Scientist: The target is a lactate/malate dehydrogenase C-terminal domain-containing protein from Cyanophyceae, possibly just one domain of it. The site is mostly helical, with some strand and loop residues, and the binder is a nanobody.

The target sequence is MKVAPQVTALQAQAAANVFLSDILGDRFTADQAKISATNDVWEVPVILTYPLIGSVGQVGEILVSKTSEVVVSHTPIEEMKQSGQSLYEAHRDEIQAAFS

The starting nanobody is EVKLVESGGGLVQPGGSLRLSCAASGFTVSSYLMGWYRQTPGKQRDLVADISTSGKIRYGDSVKGRFTISRDNTKNTVYLQMNSLKPEDTAVYYCAAVDFSRDFDIYWGQGTQVTVSS

Co-folded model of the target and the binder:
């Protein structure tokens, strides 16, 4: 039985990164996509990242369709920004020190 | 384009005072986490003071009580008043801004030298 071509985990992650670059910026990055247990979407974690440190923590997620490579929903942008600010402030000394 | 221009550094005797200024352009200082950091050769940059978008202020332990950060939104400028200066305060002082409204990037000024010595 053949179905329509499926979106891969890497394609879902790439689609999430394109969405993030249009809306937020390079500090917000898609992590590895995970298939949802019940349906046709990739669950793509969004993480706050800085050079030389890597991930500071997760701020939300993006859901990407397995059949069309389209972002079908996401954590509200303002919620991701508020979570990012909290993570930054909790790790402020580590983040700032990496720019020495 | 975000730009930060520090001024006010120089040579001062122990016990003296200096006021550093950080003039910002390309953004509104009240929309960013604004801060002062200092660095001596071979060491990481240390927090001196910062002021959040809500106006909450934090000081490094070694400067608390002697230094005061302030923000003038009408001049789009952040200040660091440094009193009772000690030789240990000798460093390059950097202004920093973090954009929590969009890209979360850190923007740095070029730094200004403060030297406390007789």
């Amino acid at each position: 039985m053949k179905v329509a071509p499926q979106v891969t985990a890497l394609q879902a992650q790439a689609a999430a990164n394109v969405f993030l670059s249009d809306i937020l910026g390079d500090r917000f990055t898609a992590d590895q996509a995970k298939i949802s247990a019940t349906n046709d979407v990739w669950e793509v974690p969004v993480i706050l990242t800085y050079p030389l440190i890597g991930s500071v923590g997760q701020v939300g997620e993006i859901l990407v369709s397995k059949t069309s490579e389209v972002v079908v929903s996401h954590t509200p942008i303002e919620e991701m920004k508020q979570s990012g600010q909290s993570l930054y402030e909790a790790h402020r000394d580590e983040i700032q020190a990496a720019f020495s | 384009e975000v730009k930060l221009v520090e001024s006010g550094g120089g040579l001062v005797q122990p016990g003296g005072s200096l006021r550093l200024s950080c003039a910002a352009s390309g953004f509104t200082v009240s929309s960013y986490l604004m801060g002062w950091y200092r660095q001596t050769p071979g060491k990481q940059r240390d927090l001196v003071a910062d002021i959040s978008t809500s106006g909450k202020i934090r000081y490094g332990d070694s400067v608390k009580g002697r230094f005061t950060i302030s923000r003038d939104n009408t001049k789009n400028t952040v200040y660091l008043q440094m009193n009772s200066l000690k030789p240990e305060d000798t460093a390059v002082y950097y202004c920093a801004a973090v954009d929590f409204s969009r890209d979360f990037d850190i923007y740095w000024g070029q730094g200004t030298q403060v030297t406390v010595s007789s």

Colleague: All structures and binding outcomes here are computed rather than measured. Numbering runs sequentially along each chain, without an antibody scheme.

Scientist: What does the binder change I106->F do in CDR3?

Colleague: Predicted affinity is about the same. Isoleucine lies against target Y50, Y88 and F99. Phenylalanine keeps Y88 and F99 but loses Y50, and binder W108 loses F99. The larger side chain brings no advantage, so the starting design remains the current lead.

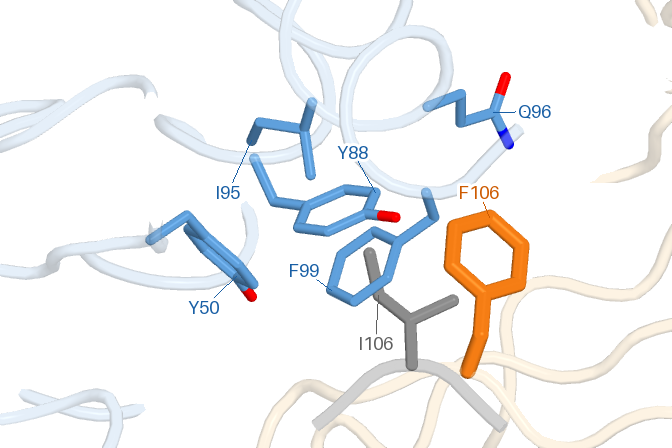
I106->F is shown near target Y50, Y88 and F99, with the old side chain gray, the new one orange and target residues blue. In every panel, a dashed line is a polar contact in that particular model; the discussion ignores those that don't recur across predictions.

Scientist: And R102->P, in the same loop?

Colleague: It is inferior by the score. Arginine only grazes target I23, L24 and F28, and the variant cannot be placed reliably. Proline may restrict the loop's backbone unfavorably.

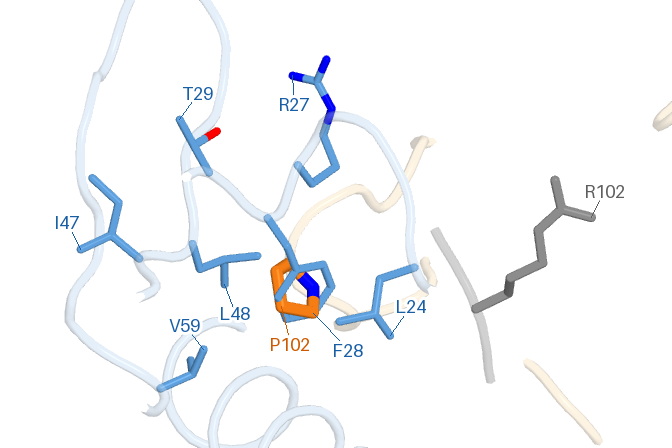
R102->P is overlaid on the earlier pose near target L24, R27 and F28.

Scientist: What about F100->S, also in CDR3?

Colleague: Predicted affinity is lower. The ring rests on target Q85 and Y88, a helical surface that serine is probably too small to cover, although the new pose is uncertain.

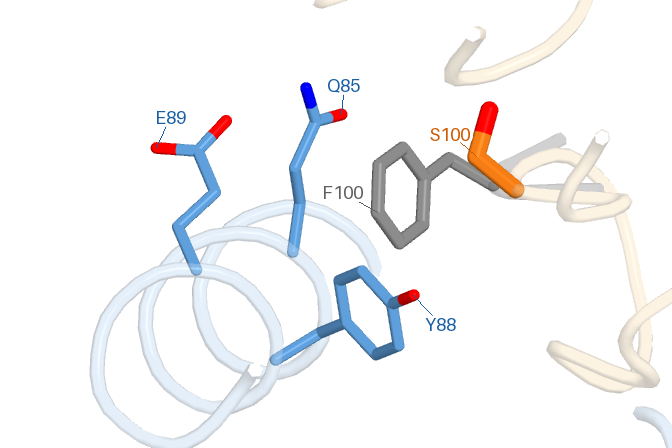
F100->S appears beside target Q85, Y88 and E89.

Scientist: Suppose T53->R in CDR2 comes with I106->P?

Colleague: The pair is inferior by the score. Threonine brushes target Q85, while isoleucine meets the aromatic patch of Y50, Y88 and F99. With no dependable pose and both changed together, neither can take the blame.

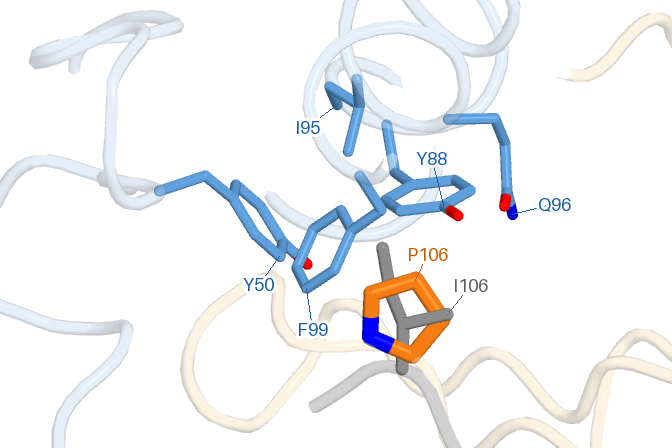
I106->P is overlaid on the earlier pose near target Y50, Y88 and F99.

Scientist: How about D50->F in CDR2 with R102->Q?

Colleague: This variant has lower predicted affinity. Its placement is unclear, but phenylalanine cannot replace the salt bridge from binder D50 to target R92, which is a plausible cost.

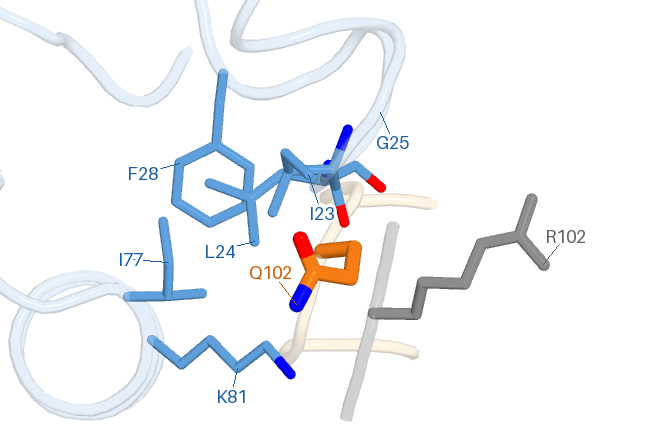
R102->Q is overlaid on the earlier pose near target I23, L24 and F28.

Scientist: And R102->P with I106->V?

Colleague: It is inferior to the current lead by the score, with no trustworthy pose. Valine offers the aromatic patch less hydrocarbon, but the proline is already unfavorable alone and could explain the result.

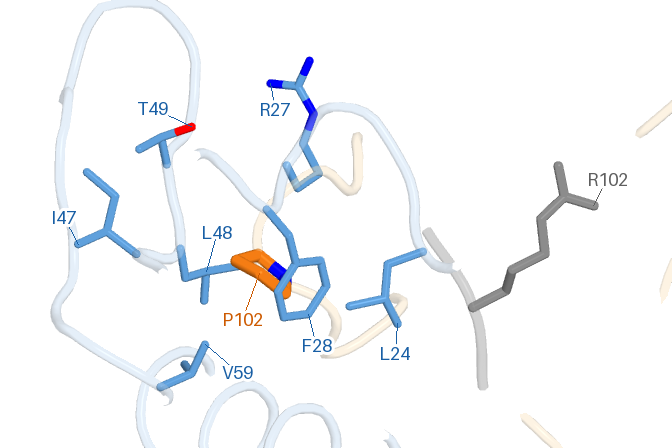
R102->P is overlaid on the earlier pose beside target L24, F28 and L48.

Scientist: What does R102->Q do alone?

Colleague: Predicted affinity hardly moves, so the current lead stays. Glutamine skims target L24, G25 and F28, while binder R45 loses a backbone hydrogen bond to target S100. This tolerance points to D50->F as the likely liability in the earlier pair.

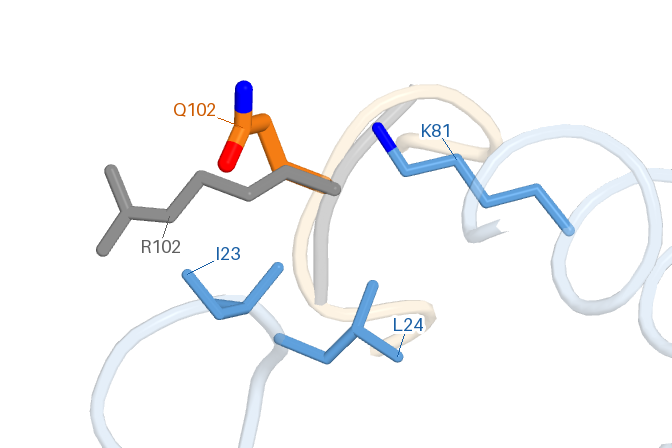
R102->Q is shown with target I23, L24 and K81.

Scientist: What about F104->P with I106->L, both in CDR3?

Colleague: Predicted affinity is lower. Binder F104 nestles among target R27, F28, L48, K81, G84 and Q85, with a backbone hydrogen bond to Y50. The new pose is unresolved. Proline lacks both the aromatic ring and a backbone NH, which may matter, though leucine could contribute.

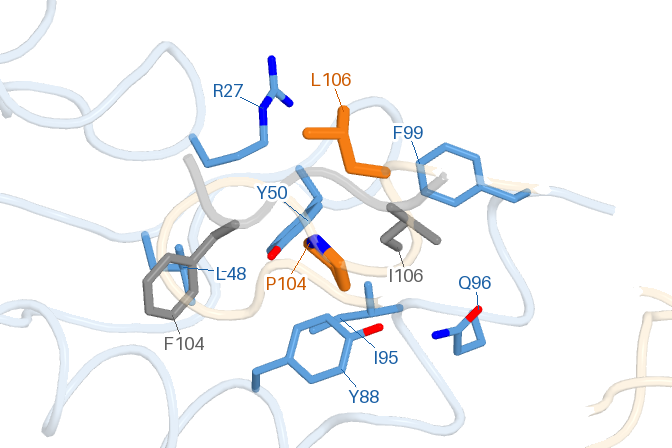
F104->P and I106->L are overlaid on the earlier pose near target R27, L48, Y50 and Y88.

Scientist: And D105->E with I106->P, in that same stretch?

Colleague: This variant is superior by the score and becomes the current lead. The longer glutamate keeps the salt bridge to target R27 and also reaches F99. Proline keeps F99 but gives up Y50 and Y88.

Elsewhere, binder R102 gains a hydrogen bond to the backbone of target I23, and binder R45 trades its hydrogen bond with target S100 for packing. Binder F104 and W108 lose target L48 and F99, respectively. The loop may settle differently, but neither change is isolated.

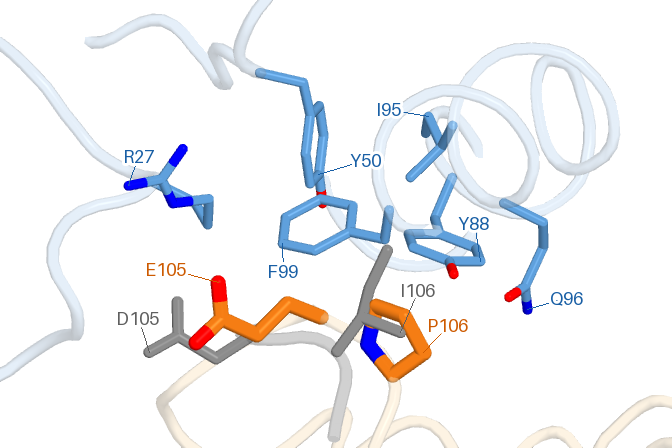
D105->E and I106->P appear with target R27, Y50, Y88 and F99.

Scientist: From there, what does K56->S do in CDR2?

Colleague: The score is essentially level, and the change is not kept. Neither side chain touches the target consistently, though binder E105 adds packing against target R27.

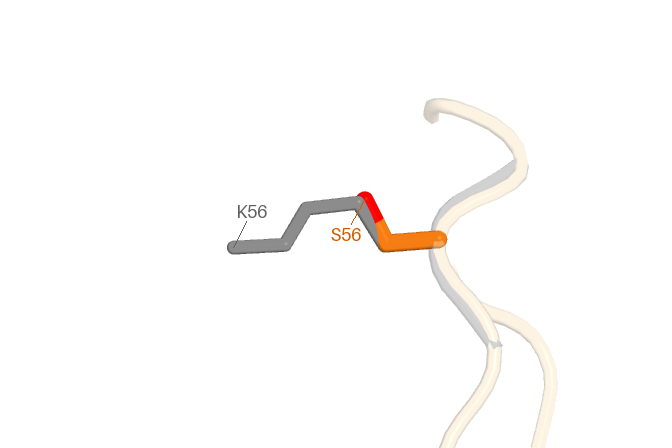
K56->S is shown with the old binder overlaid on the new pose and no target residue close enough to draw.

Scientist: And V98->A in CDR3?

Colleague: Predicted affinity is far lower. Valine sits against target Y88. The variant has no reliable pose, but trimming to alanine may leave a gap beside that ring or undermine the loop's base.

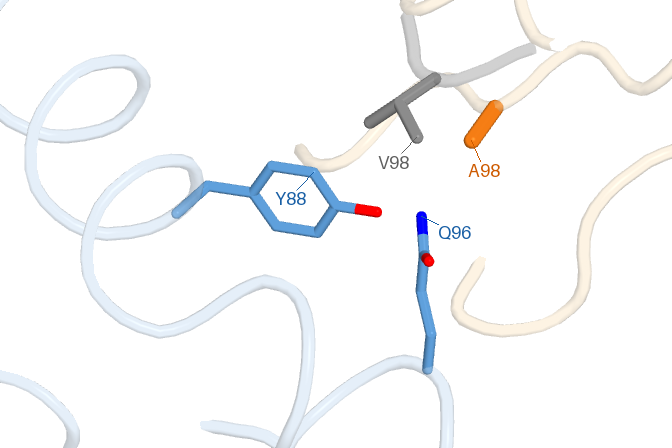
V98->A is shown near target Y88 and Q96.

Scientist: What happens with D50->N and E105->R?

Colleague: That variant is far inferior by the score. The binder's acids pair with target R92 and R27, respectively. Asparagine removes one charge, and arginine reverses the other. Losing this complementarity probably hurts, but the pose is uncertain and the effects cannot be separated.

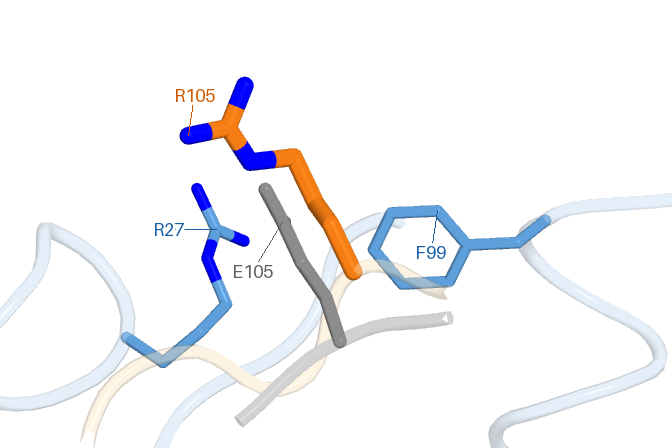
E105->R is overlaid on the earlier pose beside target R27 and F99.

Scientist: How about S54->D with R58->W, both in CDR2?

Colleague: Predicted affinity is higher, and both enter the current lead. Position 54 has no lasting contact before or after. Binder R58 puts a positive charge near target R92, whereas tryptophan packs against it. Replacing repulsion with packing is a plausible explanation, though it is not isolated.

Binder L47 also meets target R92, while binder S52 hydrogen-bonds to target E89 and binder F100 leans on it. The bond from binder R102 to target I23 disappears, as does binder E105's contact with target F99.

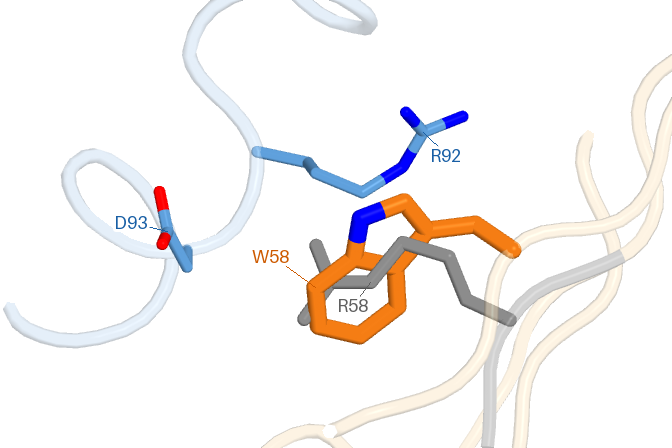
R58->W appears beside target R92 and D93.

Scientist: And M34->V in CDR1 with P106->I?

Colleague: They roughly tie with the current lead by the score, and neither is kept. Position 34 makes no persistent contact either way. Isoleucine regains target Y50 and Y88, but binder E105 now lies near the like-charged target D26, perhaps offsetting that packing.

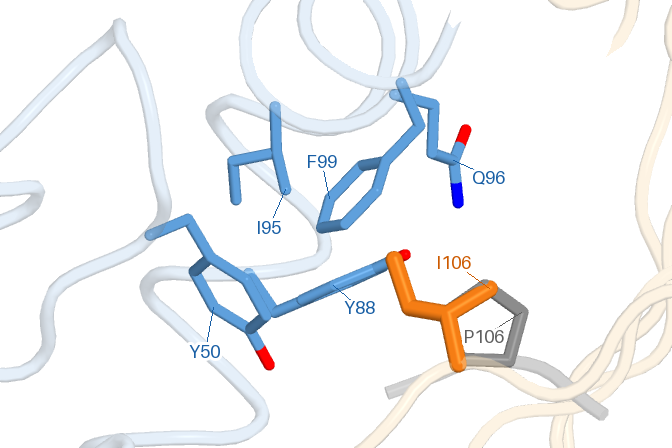
P106->I is shown with target Y50, Y88 and F99.

Scientist: What does S31->T do in CDR1?

Colleague: Predicted affinity is practically unchanged, so serine stays. Neither residue engages the target steadily, so the extra methyl presumably has little to meet.

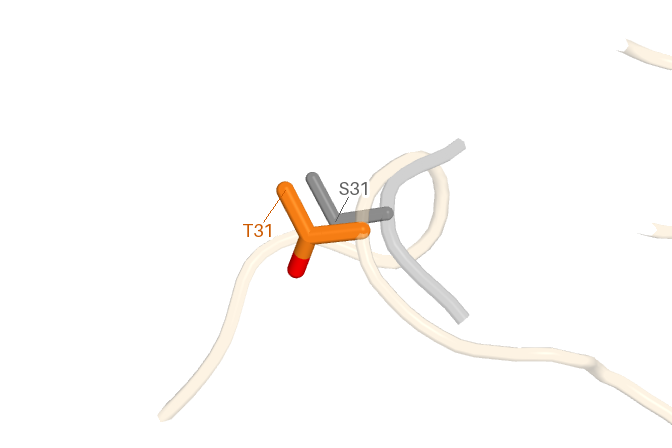
S31->T is shown with no target residue close enough to draw.

Scientist: And S52->Y in CDR2?

Colleague: It is far superior by the score and becomes the current lead. Serine hydrogen-bonds to target E89. Tyrosine keeps that bond, packs against E89 and also bonds to target R92, so its reach and hydroxyl seem to suit this charged helix face.

Binder Y37 gains a hydrogen bond to target R92, and binder R102 bonds to the backbone of target S21 and I23. Some packing goes: binder L33 leaves target Y88, and binder L47 and W58 leave target R92.

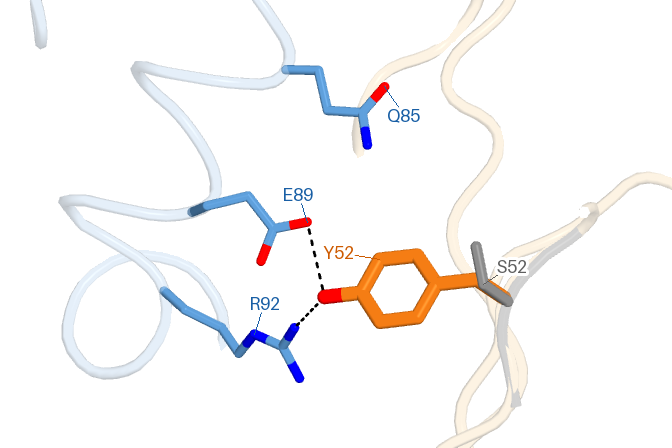
S52->Y appears near target Q85, E89 and R92, with the old binder overlaid on the new pose.

Scientist: What about R102->I in CDR3?

Colleague: Predicted affinity is far lower, so arginine stays. Besides bonding to target S21 and I23, it now rests on L24 and shares a backbone-to-backbone hydrogen bond with G25. The variant's placement is uncertain, but isoleucine's branched side chain cannot donate hydrogen bonds. Glutamine may be tolerated earlier because it is polar, or because arginine is only loosely engaged in that design.

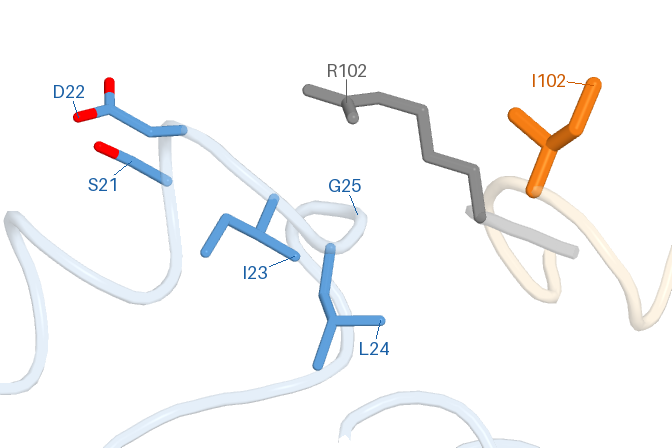
R102->I is shown beside target S21, I23, L24 and G25.

Scientist: Which design is best overall?

Colleague: The one carrying S52->Y, S54->D, R58->W, D105->E and I106->P. Its predicted affinity is far higher than the starting design's, and its interface is modelled with confidence.

Its sequence is EVKLVESGGGLVQPGGSLRLSCAASGFTVSSYLMGWYRQTPGKQRDLVADIYTDGKIWYGDSVKGRFTISRDNTKNTVYLQMNSLKPEDTAVYYCAAVDFSRDFEPYWGQGTQVTVSS

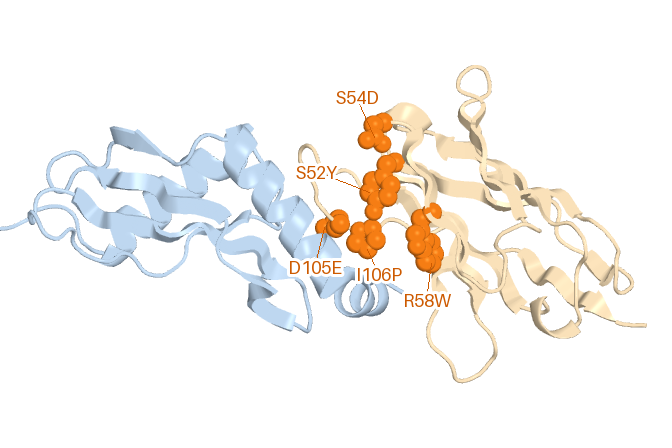
The final complex shows the target in pale blue, the binder in pale orange and side chains differing from the start as orange spheres.

Scientist: So what does this target want from a binder?

Colleague: The predictions favor acids at binder positions 50 and 105, facing target R92 and R27, and a tyrosine at 52 linking target E89 and R92. Binder Y37 adds hydrogen bonds to target R92 and Q96.

They also favor hydrophobic cover: binder V98 and F100 on target Y88, binder F104 among target F28, K81, G84 and Q85, and binder P106 and W108 against target Q96 and F99. Isoleucine also appears acceptable at 106. Position 102 suits a long hydrogen-bond donor, such as arginine, that reaches the target's backbone.

They argue against shrinking binder V98 or F100 and against proline or isoleucine at 102. More tentatively, because the evidence comes from paired changes, they disfavor losing binder F104, removing those acids or placing positive charge beside the target's arginines.